# Substitutions in a minibinder against an Actinomycetota mRNA interferase

Target, an mRNA interferase from Actinomycetota: MRRGEIWTVDLNPVRGSEADKRERPAVIVSGDGRNKASERTGRGVLTVVPLTSDVTRVLDFQVLVAATPRNGLAVDSKARAEQIRAVDVGRLGRRLGTLTPQEAAALDEALLVHLALV

Starting design, a 68-residue helical minibinder: HLTKEERAERRIDRLERRLERRARRRPSLRTRARLNQARSFRASLEEVGEPSPAMLRILDQIEDFLDQ

Backbone model:
């Protein structure tokens, strides 16, 4: 698990609800020291930005991520920086791919815009 | 005749130059975010070979941003 990787994440509002699992792609944005520790122990929290295939409107603090073989997305998606969230490492499913450095930089700037940093 | 990829590539180049100029004159997070988005499209276009409709809409949005 590394920053900039895209994983499927179980975003069901109630953890442990097995009636209807909902997995969505999300970008890991937590630091790699945290990510490695959580992966090694199977415990802890990561920070992710969800991706959605609803790309009709992409706001200034959102990023379009074009579907490519390298990032593993089936369709063009948008990263919703305003929906950055903590998830338990146990909610991560499988790795789909990784952002390019340019896509990661765009997401970094979107997060700065959303959080009013600098 | 230019292909769809070549037209998009030229458009991205023009927008990137405009964004770089704006960033030097009026630094802002929003300008830098748009610049990085355009740069990400250049890389993606090389992989996919032509612009998607969503990519083209974002290029339109970048032009609108620059026209403000």
């Amino acid at each position: 698990m590394r920053r900039g990787e895209i994983w499927t994440v179980d975003l069901n509002p109630v953890r442990g609800s097995e009636a209807d699992k909902r997995e969505r792609p999300a970008v890991i944005v937590s630091g790699d020291g945290r990510n490695k520790a959580s992966e090694r122990t199977g415990r802890g929290v990561l920070t992710v930005v969800p991706l959605t295939s609803d790309v009709t409107r992409v706001l200034d603090f959102q990023v379009l991520v074009a579907a490519t073989p390298r990032n593993g997305l089936a369709v063009d998606s948008k990263a919703r920086a305003e929906q950055i969230r903590a998830v338990d490492v146990g909610r991560l499913g499988r790795r789909l791919g990784t952002l390019t450095p340019q896509e990661a930089a765009a997401l970094d700037e979107a997060l700065l815009v959303h959080l009013a940093l600098v | 005749h230019l292909t769809k990829e070549e037209r998009a590539e030229r458009r991205i180049d023009r927008l990137e130059r405009r964004l770089e100029r704006r960033a030097r004159r009026r630094p802002s997070l929003r300008t830098r975010a748009r610049l990085n988005q355009a740069r990400s499209f250049r890389a993606s276009l090389e992989e996919v070979g032509e612009p998607s409709p969503a990519m083209l809409r974002i290029l339109d949005q970048i032009e609108d941003f620059l026209d403000q």

The site has two main parts: the target's loops and strand from V55 to R70, with D76 nearby, and a helical surface from Q102 to V113, with the terminal V118 beyond it. Binder helix 2 spans both parts, while helix 3 lies against the target's nonpolar V55, V58 and L64.

The structures and binding effects described here, however plausible, are computed rather than measured. Each design is made from and compared with the reference, the best design so far, initially the starting sequence.

## L29I and A54M

The binder changes from L to I at position 29 and A to M at position 54. L29 rests against target L112, V113 and V118, and A54 against target V55 and L64. The design comes out behind in the prediction. It has no reliable placement on the target, and the two effects cannot be separated.

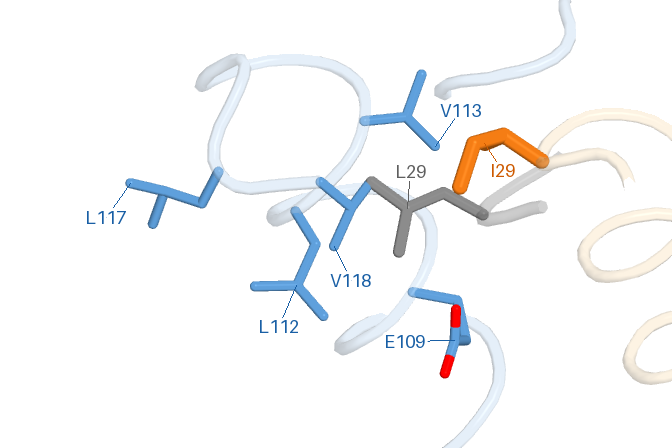
L29I, with the old side chain in gray, the new one in orange, and target E109, L112, V113, L117 and V118 in blue. Dashes in these pictures mark polar contacts in a single prediction; the text follows the consensus of the predictions, so the two can differ.

## A38V

A to V at position 38 alters a helix 2 residue with no consistent target contact. The substitution is predicted to be tolerated, leaving the design about level with the reference. Valine finds no lasting partner either, which probably explains the neutral result, and it is not kept.

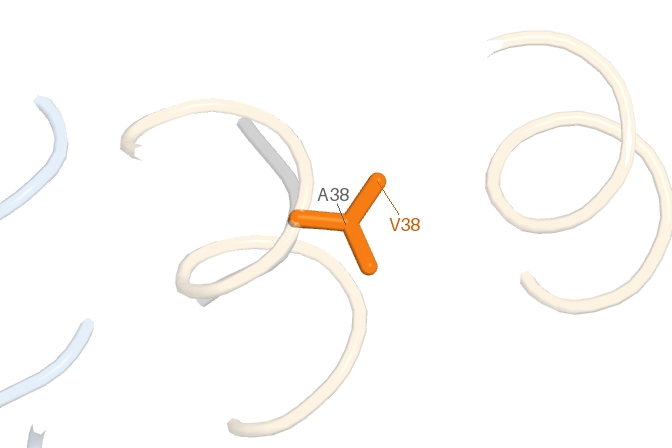
A38V, with no target residue near enough to draw.

## A54F

A to F at position 54 enlarges the helix 3 residue facing target V55 and L64. This is predicted to be damaging, and the binding arrangement is uncertain. Both designs with a larger residue here fall behind, suggesting limited room.

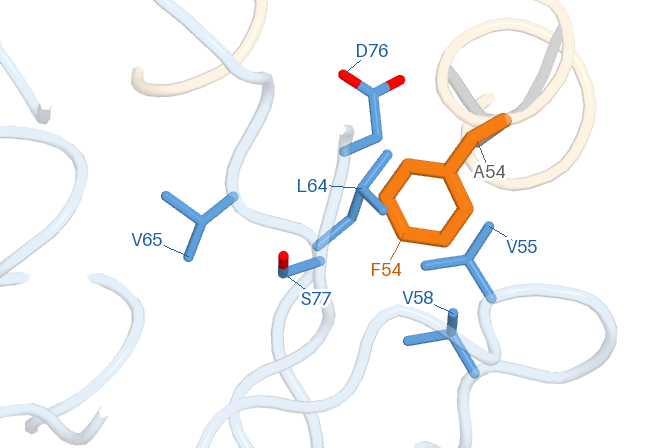
A54F overlaid on the reference pose, near target V55, V58, L64 and D76.

## L29P

L to P at position 29 replaces the leucine touching target L112, V113 and V118. The design comes out far ahead in the prediction and becomes the reference.

Proline touches only target V118. Binder R30 and A33 now pack against target D60, and binder R34 hydrogen-bonds to the backbone of target V58. In exchange, binder N36 loses target A105, and binder Q37 and F41 lose target L64. Proline suits the first turn of a helix, and it may help helix 2 settle toward the target's D60 loop.

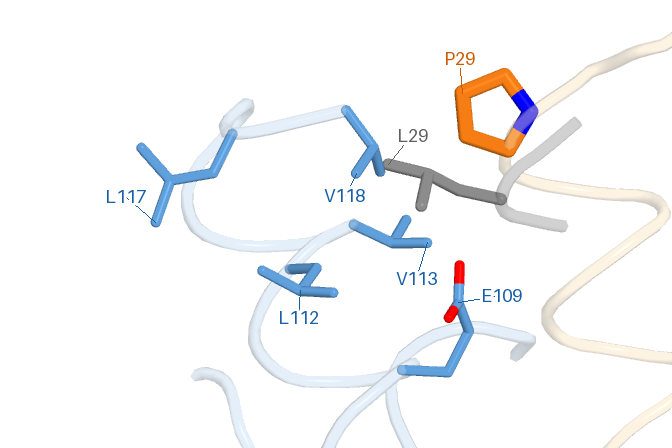
L29P beside target L112, V113 and V118.

## P53K and Q61E

Helix 3 takes P to K at position 53 and Q to E at position 61. P53 has no regular target partner, whereas Q61 hydrogen-bonds to the backbone of target T56 and V58 and lies against target R57. The pair is predicted to be severely damaging, and no dependable complex emerges. Glutamate lacks glutamine's hydrogen-bond donor, a possible cause, though losing the proline may also matter.

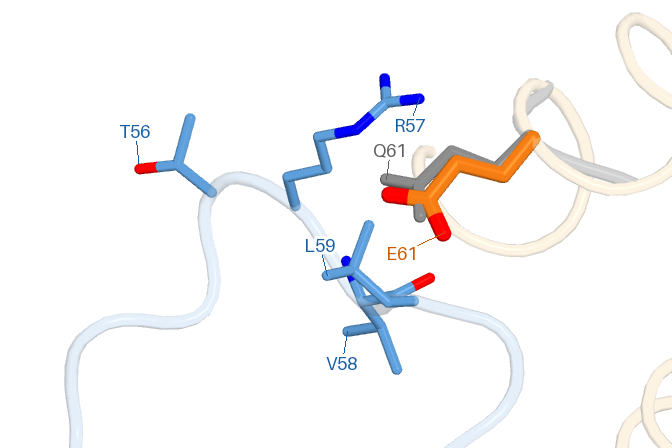
Q61E overlaid on the reference pose, with target T56, R57, V58 and L59.

## A23L and V48N

This design combines A to L at position 23, in helix 1 and off the interface, with V to N at position 48, which grazes target A66, A67 and T68. It comes out far behind in the prediction.

L23 stays off the interface, while N48 hydrogen-bonds to the backbone of target A67. Binder Q37 and F41 return to target L64, but binder A33 and R34 lose their contacts with the target's D60 loop. That trade may outweigh the new bond, although neither substitution is isolated.

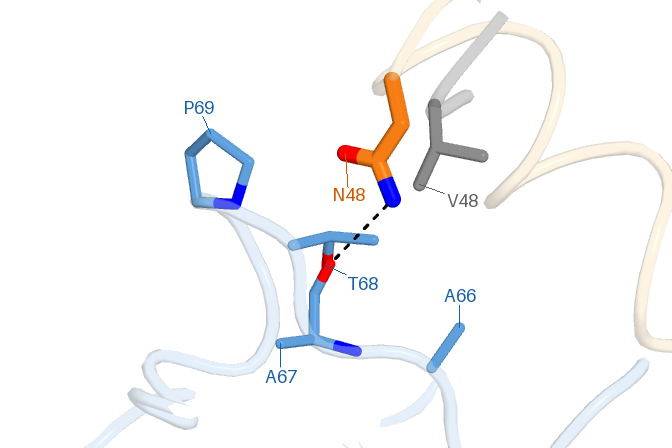
V48N next to target A66, A67, T68 and P69.

## A33R

A to R at position 33 puts a long, positive side chain where alanine sits against target D60. The prediction is that this is highly damaging. The binder cannot be placed reliably, but crowding probably outweighs any attraction to the aspartate.

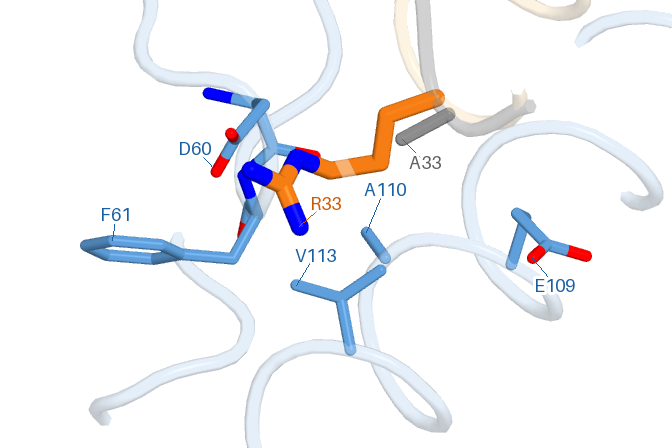
A33R overlaid on the reference pose, among target D60, F61, E109 and V113.

## Q37I and V48N

Q to I at position 37 accompanies V to N at position 48. In the reference, Q37 hydrogen-bonds to the backbone of target L59 and Q62, and V48 skims target A66 to T68. The design falls far behind in the prediction, with no well-defined pose. Isoleucine's side chain cannot make those bonds, but N48 also appears in another poor design, so the cause remains ambiguous.

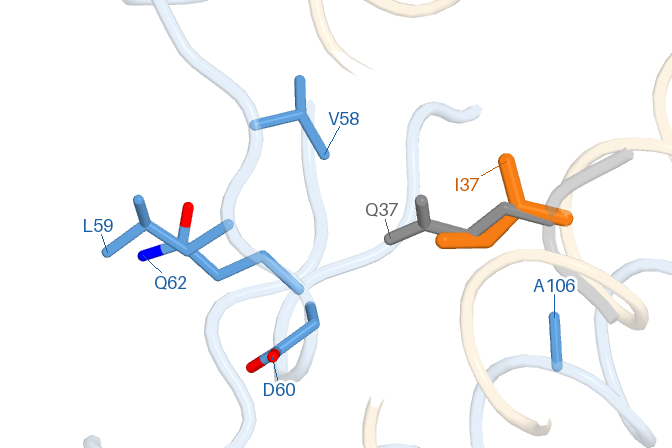
Q37I overlaid on the reference pose, near target L59, D60 and Q62.

## S44Y

S to Y at position 44 replaces a serine in light contact with target A66 and E103. Tyrosine is predicted to be very damaging. Its contacts are unresolved, but the ring may be too large for the gap between the target's loop and helix.

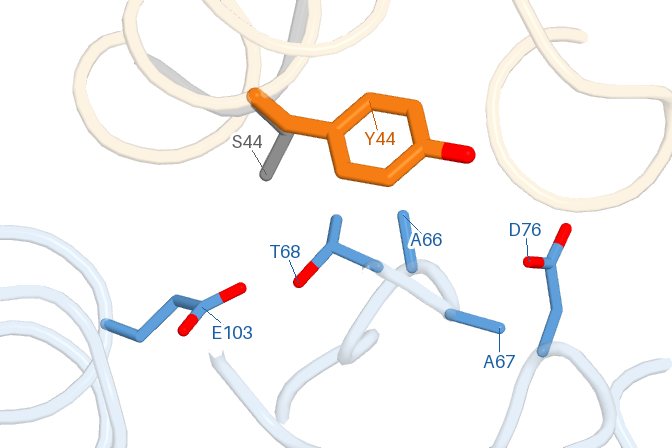
S44Y overlaid on the reference pose, with target A66, T68 and E103.

## E47L

E to L at position 47 removes a glutamate that lies against target T68 and hydrogen-bonds to it. In the prediction this design comes out far behind, without a trustworthy placement. Leucine offers neither a side-chain hydrogen bond nor a charge to complement nearby target R70, which likely accounts for the loss.

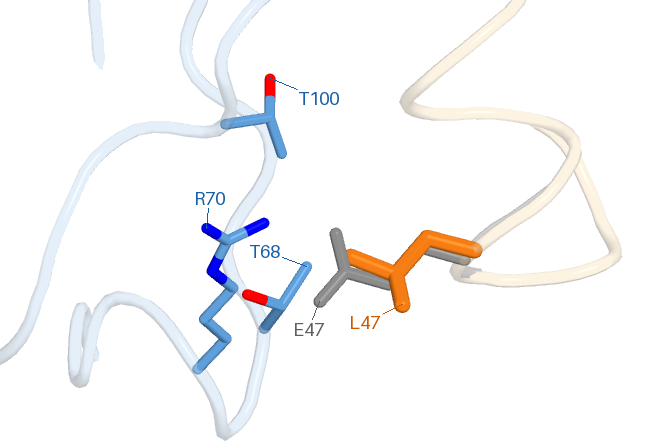
E47L overlaid on the reference pose, beside target T68, R70 and T100.

## R39H and Q61I

The substitutions are R to H at position 39, which only brushes target Q102, and Q to I at position 61, which bonds to the backbone of target T56 and V58. Together they are predicted to be strongly damaging, and the pose is uncertain. Losing the glutamine's amide seems the likelier cause, though this design cannot establish it.

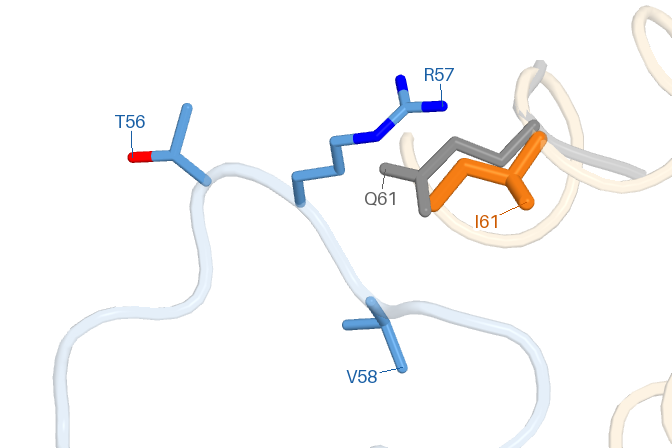
Q61I overlaid on the reference pose, with target T56, R57 and V58.

## I58V and Q61E

I to V at position 58 shortens a side chain packed against target V58 and L64. Q to E at position 61 puts a charge on the residue bonded to target T56 and V58. The design comes out far behind in the prediction and has no clear binding geometry. Looser nonpolar packing, the missing donor, or both could be responsible.

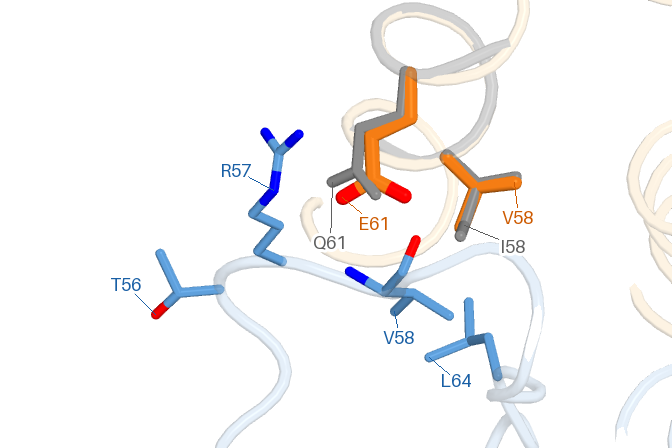
I58V and Q61E overlaid on the reference pose, near target T56, R57, V58 and L64.

## R32M and S52A

R to M at position 32 comes with S to A at position 52. R32 packs and forms a salt bridge with target E109, while S52, in a binder loop, hydrogen-bonds to target D76. The combination is predicted to be severely damaging. No reliable pose results, plausibly because polar links disappear at both ends of the interface.

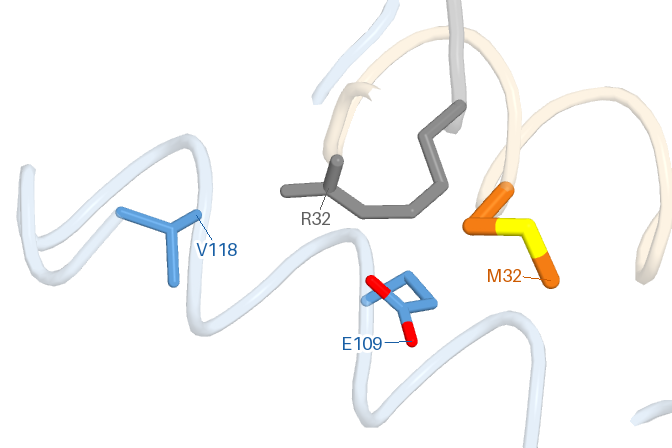
R32M with target E109 and V118.

## N36S

N to S at position 36 shrinks a residue lying against target A106 and E109. The prediction puts this design far behind, with its placement unresolved. Serine is short, polar and a modest helix former, so it may give up packing while adding nothing that suits this surface.

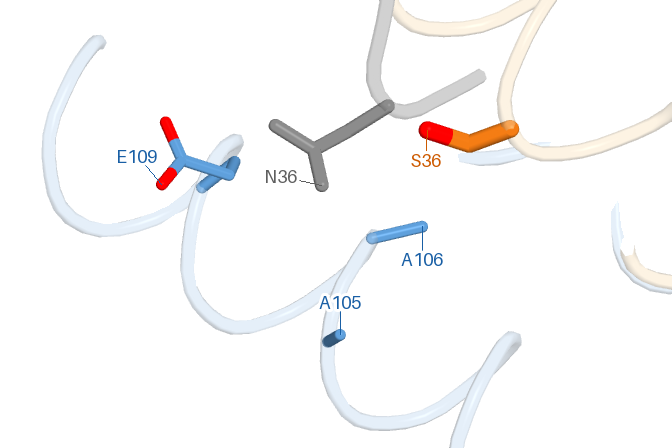
N36S facing target A105, A106 and E109.

## R34T

R to T at position 34 replaces an arginine that bonds to the backbone of target V58 and leans on target D60. The substitution is predicted to be highly damaging. Threonine makes no consistent contact, and binder A33, N36 and Q61 lose their contacts with target D60, E109 and T56, respectively. Arginine's reach appears to help seat the wider interface.

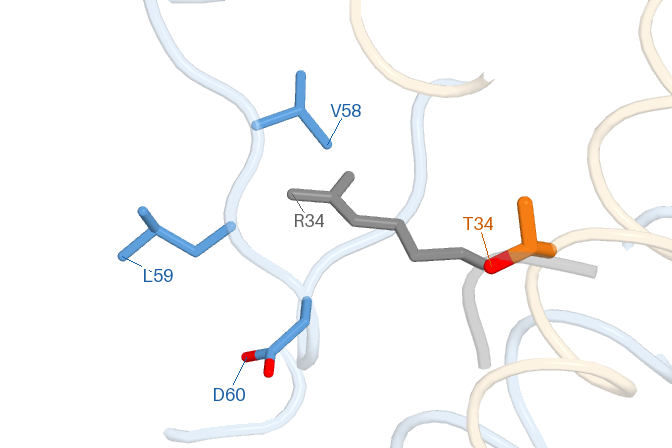
R34T near target V58, L59 and D60.

## N36A and R57K

N to A at position 36 is paired with R to K at position 57. Binder N36 lies against target A106 and E109, and binder R57 grazes target V55 and T56. The pair is predicted to be advantageous, and both substitutions join P29 in the reference.

A36 keeps the same partners, while K57 only brushes target T56, so the contacts alone do not explain the gain. Unlike serine or asparagine, alanine is nonpolar and strongly favors a helix, which may help here, but lysine could also contribute.

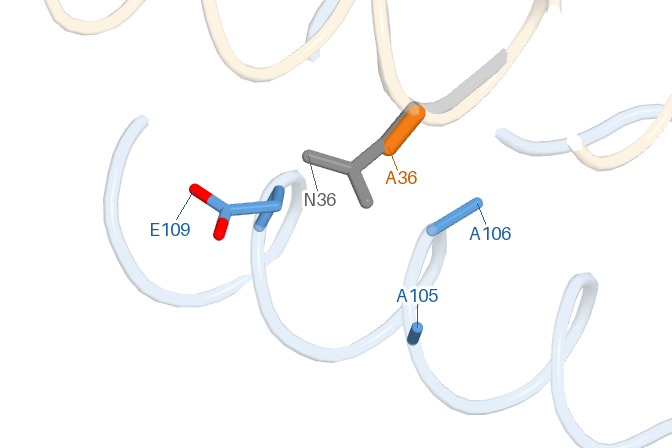
N36A facing target A105, A106 and E109.

## R32W

R to W at position 32 exchanges the salt-bridge partner of target E109 for an aromatic residue. The design comes out behind in the prediction. Tryptophan rests on target V118 instead. Binder Q37 and F41 gain target L64 and binder V48 gains target T68, while binder A33 and R34 release the target's D60 loop. The added contacts apparently do not make up for losing the salt bridge and the loop.

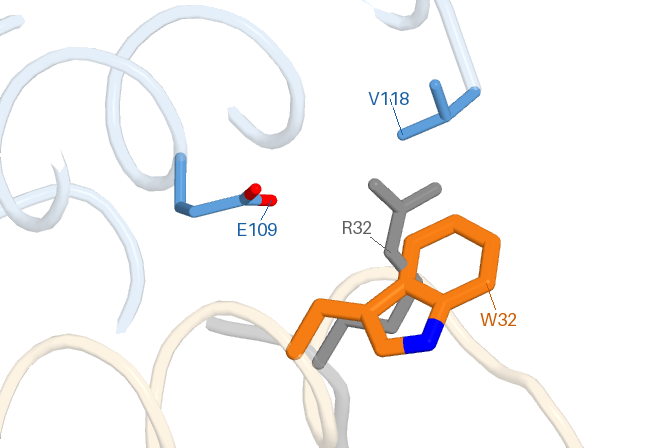
R32W with target E109 and V118.

## Q61Y

Q to Y at position 61 changes the residue that bonds to the backbone of target T56 and V58 and touches target R57. This is predicted to be very damaging, and the binder has no dependable placement. Here the effect belongs to position 61 alone. Along with the glutamate and isoleucine designs, it suggests that the loop needs a neutral amide able to both donate and accept hydrogen bonds.

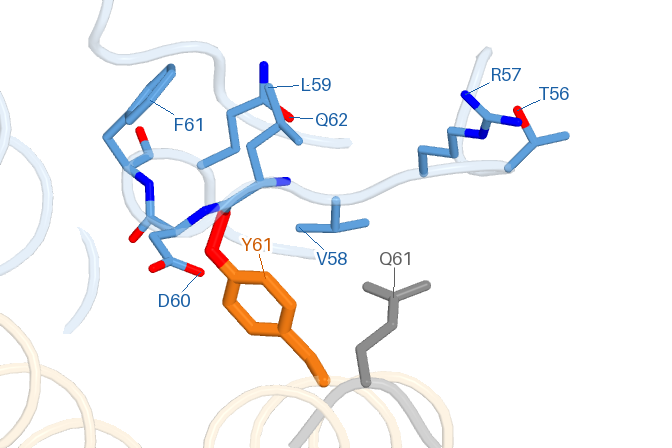
Q61Y alongside target T56 to Q62.

## The best design and what the target wants

The best design carries L29P, N36A and R57K, and comes out far ahead of the start in the prediction, with a confidently modelled interface.

Its sequence: HLTKEERAERRIDRLERRLERRARRRPSPRTRARLAQARSFRASLEEVGEPSPAMLKILDQIEDFLDQ

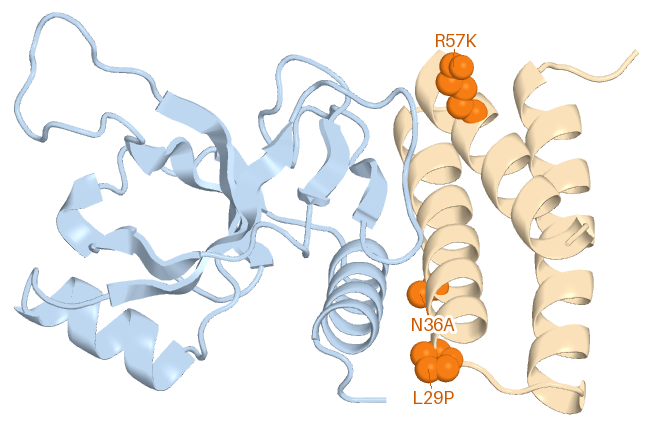
The whole complex, with the target in pale blue, the binder in pale orange, and side chains that differ from the start as orange spheres.

The predictions favor a binder that engages the target's backbone from T56 to Q62 with long hydrogen-bonding side chains: arginine at binder position 34 and glutamine at 61, each supported by a single substitution, and probably glutamine at 37. They also favor proline at 29, where helix 2 begins.

Where the surfaces come close, the predictions favor small binder residues: alanine at 33, 54 and probably 36, and serine at 44. Binder M55 and I58 supply nonpolar packing around target L64, though neither is tested alone. Toward the edges, polar complementarity is preferred, pairing binder R32 with target E109, binder E47 with target T68 and R70 and, less certainly, binder S52 with target D76.

The predictions argue against bulk at binder positions 33, 44 and 54, serine at 36, and nonpolar replacements at 32 and 47. They also disfavor designs that gain contact with target L64 while letting go of the target's D60 loop.